Student: The target is a Rieske 2Fe-2S domain-containing protein from a Bacteroidota bacterium: MFFKKETTWVKLFDSAAAVHNRVKVGHVTTIDVSGKKICLAHTTEGLFAVNDKCPHNGASLGNGFCTAEGSVVCPLHRYHFDLKTGRAKSGLGDFVQPYPIEIREDGVFVGFEKTVFTLF

The starting binder is a nanobody: QVQLVESGGGLAKPGGSLRLSCVATGTISEILFMGWYRQAPGKDRELVAEINFKGVTNYADSVKGRFTISRDDAKNAVYLQMSDLKSEDTAVYYCNILVRRVVRGIYGDDDYWGQGTRVTVSS

The predicted pose of the binder on its target:
Amino acid sequence: MFFKKETTWVKLFDSAAAVHNRVKVGHVTTIDVSGKKICLAHTTEGLFAVNDKCPHNGASLGNGFCTAEGSVVCPLHRYHFDLKTGRAKSGLGDFVQPYPIEIREDGVFVGFEKTVFTLF
Amino acid sequence: QVQLVESGGGLAKPGGSLRLSCVATGTISEILFMGWYRQAPGKDRELVAEINFKGVTNYADSVKGRFTISRDDAKNAVYLQMSDLKSEDTAVYYCNILVRRVVRGIYGDDDYWGQGTRVTVSS
């Protein structure tokens, strides 16, 4: 018996060009993926996704923006969360779940990771 | 350079009203936040109200229901309507904006502060 990580990939867009039409560089948007809301951030370093709900106040991070330093900024109280790690810049231990993004020839995908047990 | 011009402060009686205005001038691409902070003598500067570029507002608990923030992006202006003023509202009020600059896809965000406008609430 051991842990195995499985990732379910969901297509968000048919192309990278479709992303640019949805969200400009330096900005974020909320995307509903089968009832789960994520915040897609378009930075100069690429695309990042985090959970859309700010842990402090429940605000939608998609109503904020992202910084050149790689953070999403909550529209309330200007809290910053690192887009790669999901950790608050304040150091107070607050966290938003990050999700991996893959840009493929056939579209742009977001991954949802689960830890599963196997009996092998 | 960005400069902020504040107006509308002054003397009020308890229960009175004032309207603060702040207009930003200079080279401005996009204003991400506009807001008001205040500082009473011997106290730290505190947030009063702010409004982001999508219209999301945030108020200090002490002013909720009495103060209303609004912005006019065509004028690069932010307003604070203060009603039911109390002696505790006596302070210097500072306009603050967060401006995004974008040059050839590279962007940075800078805070700008006004010089302050005094509000005095006394009988």

Where do they meet?

Tutor: All structures and outcomes here are computed, and none is measured. Numbering runs sequentially along each chain, without an antibody scheme. Target Phe65 lies against binder Leu32, Phe33 and Phe53. Target Arg78 forms salt bridges with binder Glu50 and Asp111 and a hydrogen bond with binder Asn96. The nanobody's CDR3 also reaches the target around Gly26 and Ala68.

Student: What does F53L+G105L+D109E do?

Tutor: Predicted affinity increases, making this variant the parent for further mutations. Binder Leu53 keeps target Phe65 but gives up His27 and Gly64, while binder Leu98 joins in against Phe65. The longer Glu109 rests against target Thr67 and hydrogen-bonds to the Ala68 backbone. Binder position 105 still only grazes the target. No mutation can take sole credit.

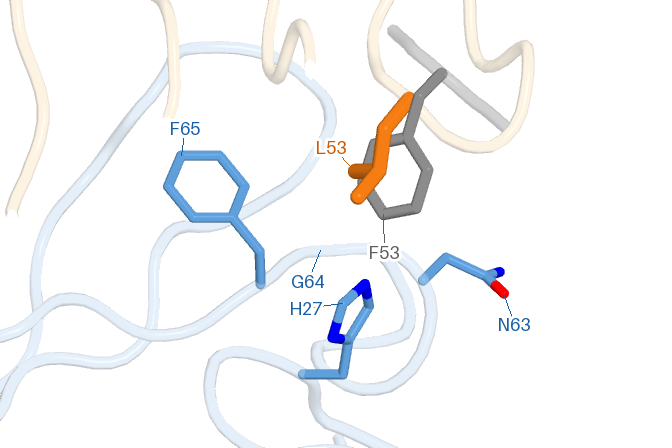
F53L beside target His27, Asn63, Gly64 and Phe65, with the old side chain gray, the new orange and the target blue. Here and below, any dashes link polar atoms that lie close in one sampled model; the text counts only contacts that most of the models share.

Student: And L53A+G108N?

Tutor: It is a much poorer predicted binder, with no reliable placement on the target. Alanine may be too short to replace Leu53 against target Phe65, though losing the binder's flexible Gly108 could also matter.

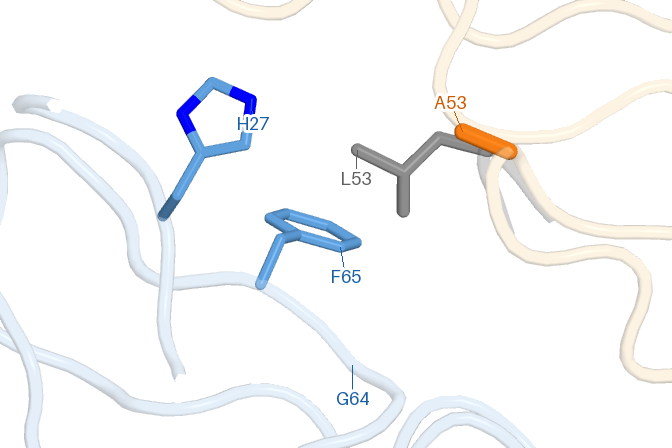
L53A near target His27, Gly64 and Phe65.

Student: What about F33L+Y107E+G108F?

Tutor: Predicted affinity decreases sharply. Binder Leu33 keeps target Arg78 but loses Phe65. The parent's Tyr107 spreads across target Val25, Gly26, Thr44, Thr67 and Ala68, a patch that the new Glu107 and Phe108 only skim. Those lost contacts need not be the cause, since the three mutations are not separated.

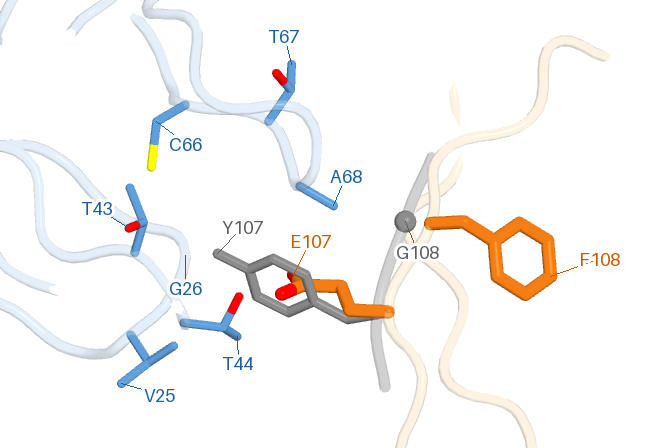
Y107E+G108F near target Val25, Gly26, Thr44 and Ala68.

Student: How does V56I+R100M+E109V fare?

Tutor: It is predicted to be very damaging, leaving no dependable complex. In the parent, Arg100 hydrogen-bonds to the target backbone at Gly26 and Cys66, and Glu109 does so at Ala68. Hydrophobic replacements would plausibly forfeit these bonds, while isoleucine adds bulk beside target Asn63 and Pro75.

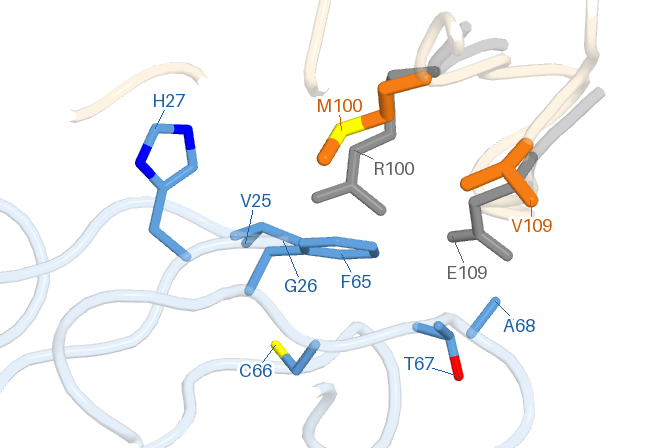
R100M+E109V near target Gly26, Cys66, Thr67 and Ala68.

Student: What happens with F33L+N58D?

Tutor: The pair is expected to enhance affinity and becomes the parent. Here binder Leu33 retains both target Phe65 and Arg78. Like the asparagine it replaces, Asp58 touches target Leu76, but its hydrogen bond moves from the Leu76 backbone to that of His77. A negative charge may suit the neighbourhood of target Arg78, although neither mutation is isolated.

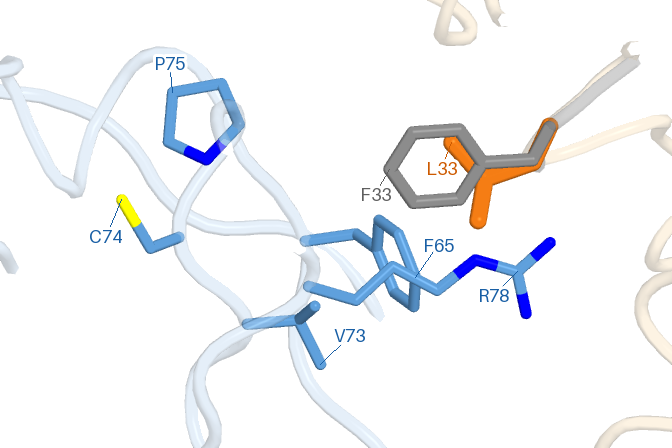
F33L beside target Phe65, Pro75 and Arg78.

Student: And L33Y alone?

Tutor: Predicted affinity decreases, so leucine stays. Tyrosine keeps the same partners and adds hydrogen bonds to the target backbone at Cys74 and Pro75. However, target Arg78 loses its bonds to binder Asn96 and Asp111. The new bonds apparently fail to repay the disruption of that network.

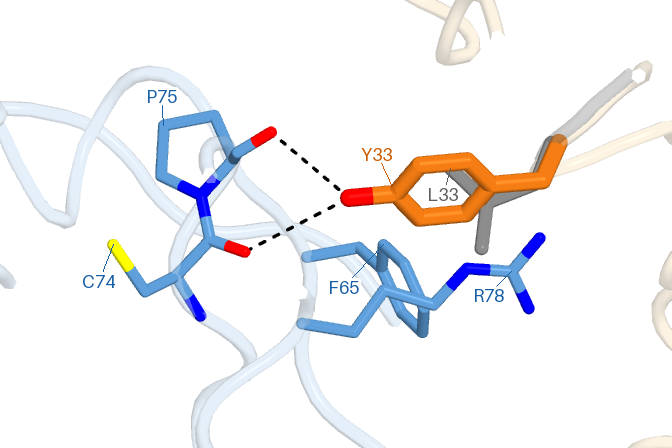
L33Y among target Phe65, Cys74, Pro75 and Arg78.

Student: What of L33F+Y107L?

Tutor: That is expected to reduce affinity greatly. Binder Phe33 still meets target Phe65 and Arg78, but binder Asp111 loses its salt bridge. Of tyrosine's partners, Leu107 retains only target Val25 and Thr44. Either mutation could be responsible.

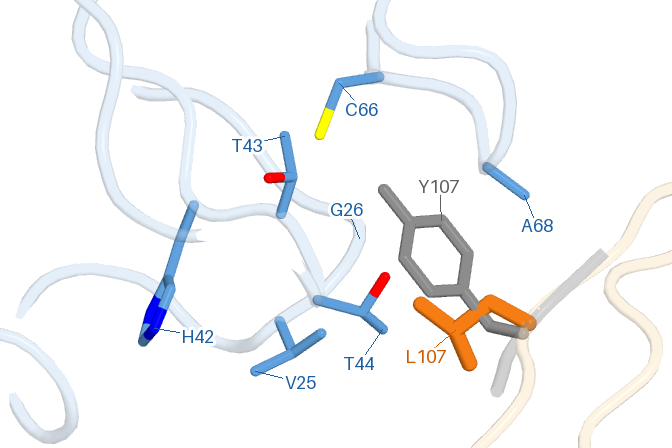
Y107L near target Val25, Gly26, Thr44 and Ala68.

Student: How about L33P+N52R+G108Y?

Tutor: This variant is a far poorer predicted binder, and its position is uncertain. Proline may distort the binder backbone facing target Phe65, and arginine may not reproduce Asn52's bond to the target Asn63 backbone. Tyrosine adds bulk where glycine only brushes target Ala68.

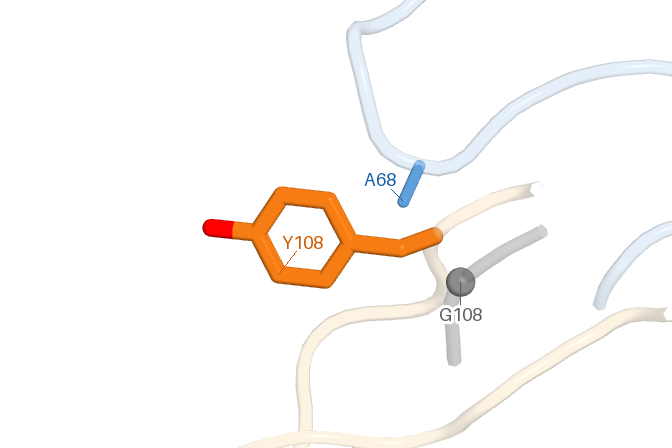
G108Y near target Ala68, with the variant overlaid on the parent's pose.

Student: And E30D+K54L?

Tutor: Predicted affinity falls steeply, with no trustworthy arrangement to inspect. The shorter aspartate may not reach target His27, Glu30's hydrogen-bond partner. Leucine's side chain cannot replace the bonds from binder Lys54 to the target backbone at Val28 and Gly62.

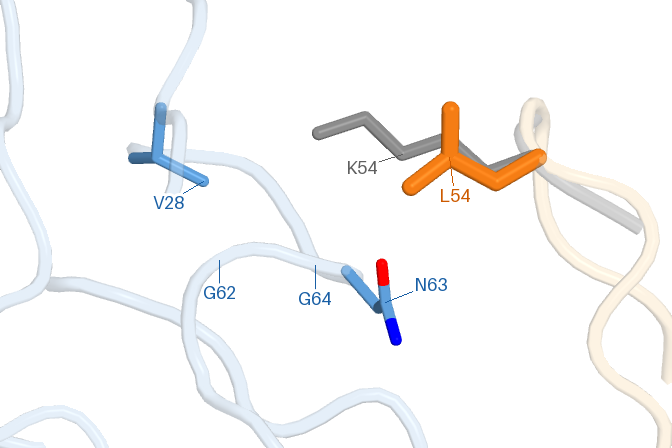
K54L overlaid on the parent's pose, near target Val28, Gly62 and Asn63.

Student: What does E30A+E50N+L98Q give?

Tutor: It is predicted to be severely damaging, and no clear binding mode emerges. The parent's residues supply a hydrogen bond to target His27, a salt bridge to Arg78 and nonpolar contact with Phe65, respectively. Each replacement is chemically less suited to that job.

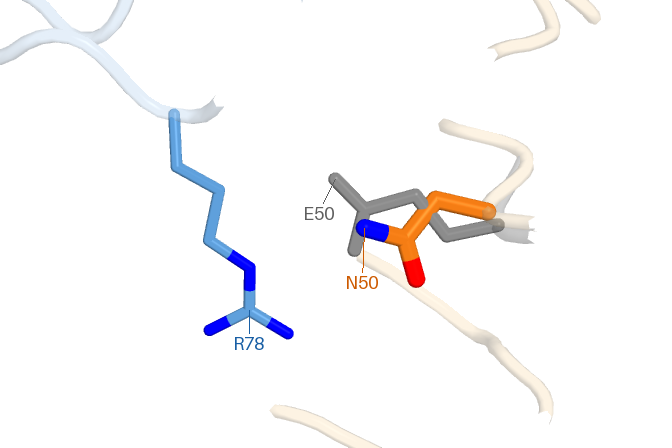
E50N overlaid on the parent's pose, beside target Arg78.

Student: And L32F+N52F+R100D?

Tutor: A large drop in affinity is expected, and the complex cannot be modelled reliably. The rings may crowd the places where binder Leu32 meets target Phe65 and binder Asn52 bonds to target Asn63. Unlike arginine, aspartate cannot donate side-chain hydrogen bonds to the target backbone.

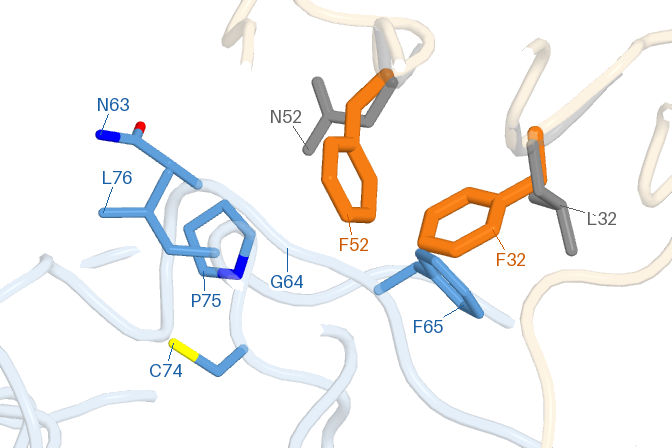
L32F+N52F overlaid on the parent's pose, near target Asn63, Phe65 and Pro75.

Student: How does N52V+Y107L compare?

Tutor: It is a much poorer predicted binder. Valine trades the bond to target Asn63 for contact with Pro75, and binder Leu107 again reaches only target Val25 and Thr44. Binder Leu53 also leaves target Phe65, so the disturbance extends beyond the mutated residues.

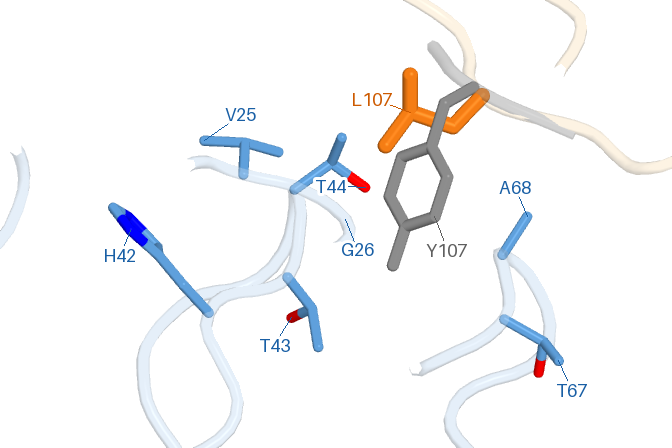
Y107L beside target Val25, Thr44, Thr67 and Ala68.

Student: What about E50N+K54N?

Tutor: Predicted affinity decreases greatly. Binder Asn50 bonds to the target Pro75 backbone in place of the Arg78 salt bridge, and binder Asn54 finds no lasting partner. Elsewhere in the binder, Leu98 and Glu109 gain contacts while Leu53, Val56 and Asp58 lose some. Asparagine may lack the necessary charge or reach at one or both positions.

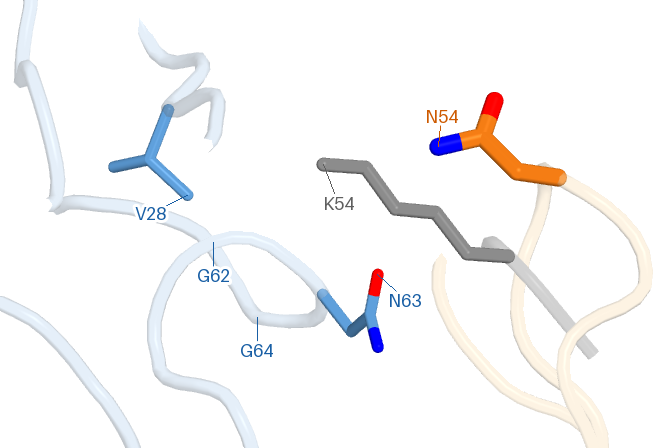
K54N near target Val28, Gly62 and Asn63.

Student: And I28V+L33F+E109V?

Tutor: The combination is predicted to be highly damaging, without a credible docking. Binder Ile28 has no stable target contact to lose. Phenylalanine restores bulk beside target Arg78, and valine presumably sacrifices Glu109's bond to target Ala68, but their shares are unknown.

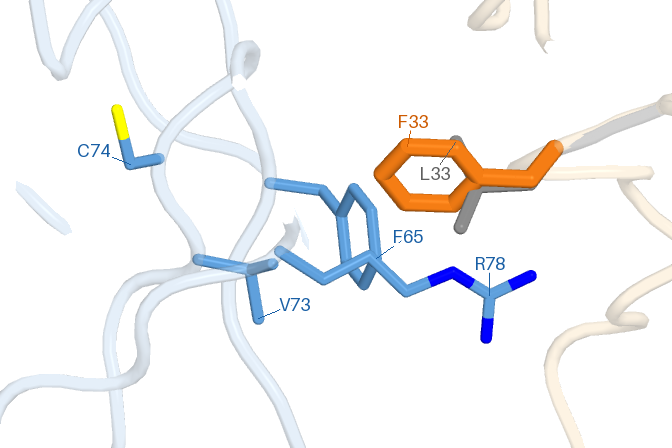
L33F overlaid on the parent's pose, near target Phe65 and Arg78.

Student: What happens with L33Y+E109K?

Tutor: It is expected to reduce affinity substantially. Binder Tyr33 adds a bond to the target Pro75 backbone, but the charge-reversed Lys109 lets go of target Thr67 and Ala68. The nanobody shifts, losing hydrogen bonds from its Asp58 and Asn96, and its Leu105 meets target Phe65 as its Leu98 departs.

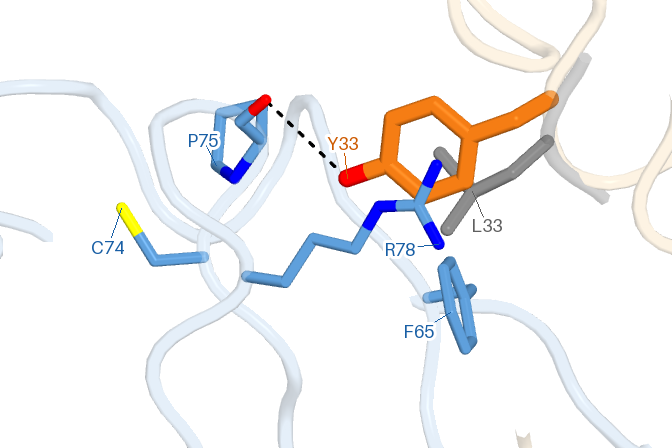
L33Y beside target Phe65, Pro75 and Arg78.

Student: How about L32V+R100W?

Tutor: Predicted affinity drops sharply, and the binding geometry is unresolved. Valine shortens a side chain lying against target Phe65, while rigid tryptophan probably cannot bridge the target's Gly26 and Cys66 as arginine does.

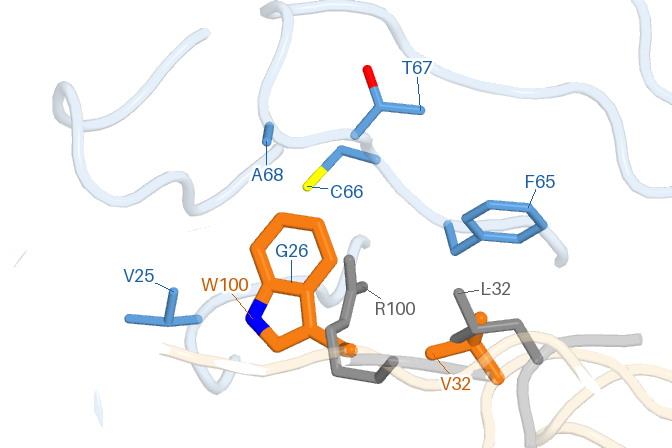
L32V+R100W near target Gly26, Phe65 and Cys66.

Student: And Y107N?

Tutor: It is predicted to be advantageous and is kept. Binder Asn107 gives up tyrosine's broad contact and only grazes target Ala68, while binder Ile106 settles against target Val25. That may compensate, but the contacts do not fully explain the gain. Tyrosine is evidently dispensable, so its absence alone cannot explain the earlier results with glutamate or leucine there.

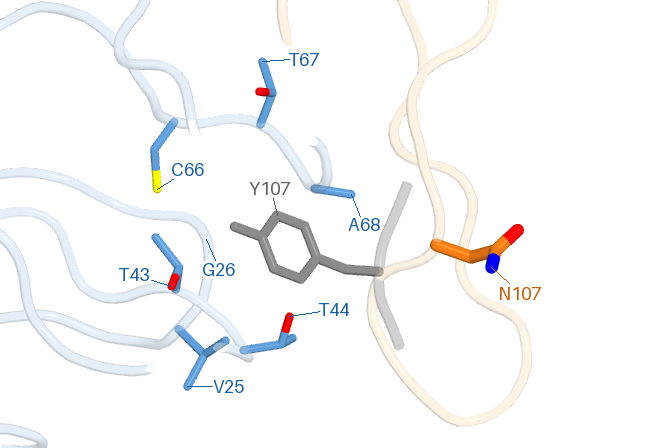
Y107N near target Val25, Gly26, Thr44 and Ala68.

Student: Which design is best overall?

Tutor: That variant, a far better predicted binder than the start, carries F33L+F53L+N58D+G105L+Y107N+D109E and has a confidently modelled interface: QVQLVESGGGLAKPGGSLRLSCVATGTISEILLMGWYRQAPGKDRELVAEINLKGVTDYADSVKGRFTISRDDAKNAVYLQMSDLKSEDTAVYYCNILVRRVVRLINGEDDYWGQGTRVTVSS

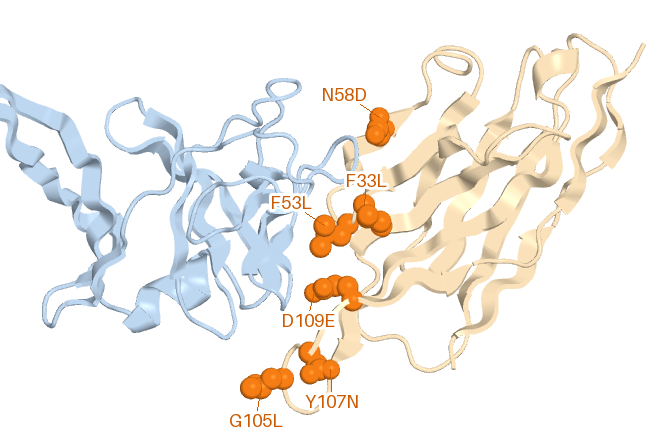
The final complex, with the target pale blue, the binder pale orange and the mutated side chains as orange spheres.

Student: What does this target want from a binder?

Tutor: The predictions favor nonpolar side chains around target Phe65, here binder leucines 32, 33, 53 and 98, and an acidic, polar surround for target Arg78 from binder Glu50, Asp111 and Asn96. They also favor hydrogen bonds to the target backbone from binder Asn52, the long, basic Lys54 and Arg100, and the acidic Asp58 and Glu109, with binder Glu30 reaching target His27. At binder position 107, small, polar asparagine is preferred to tyrosine.

They disfavor tyrosine at binder position 33, and combinations that strip away those polar bonds or replace binder Gly108 with something larger. Most mutations come in groups, so only the comparisons at positions 33 and 107 rest on single changes, and both show that more contact need not mean higher predicted affinity.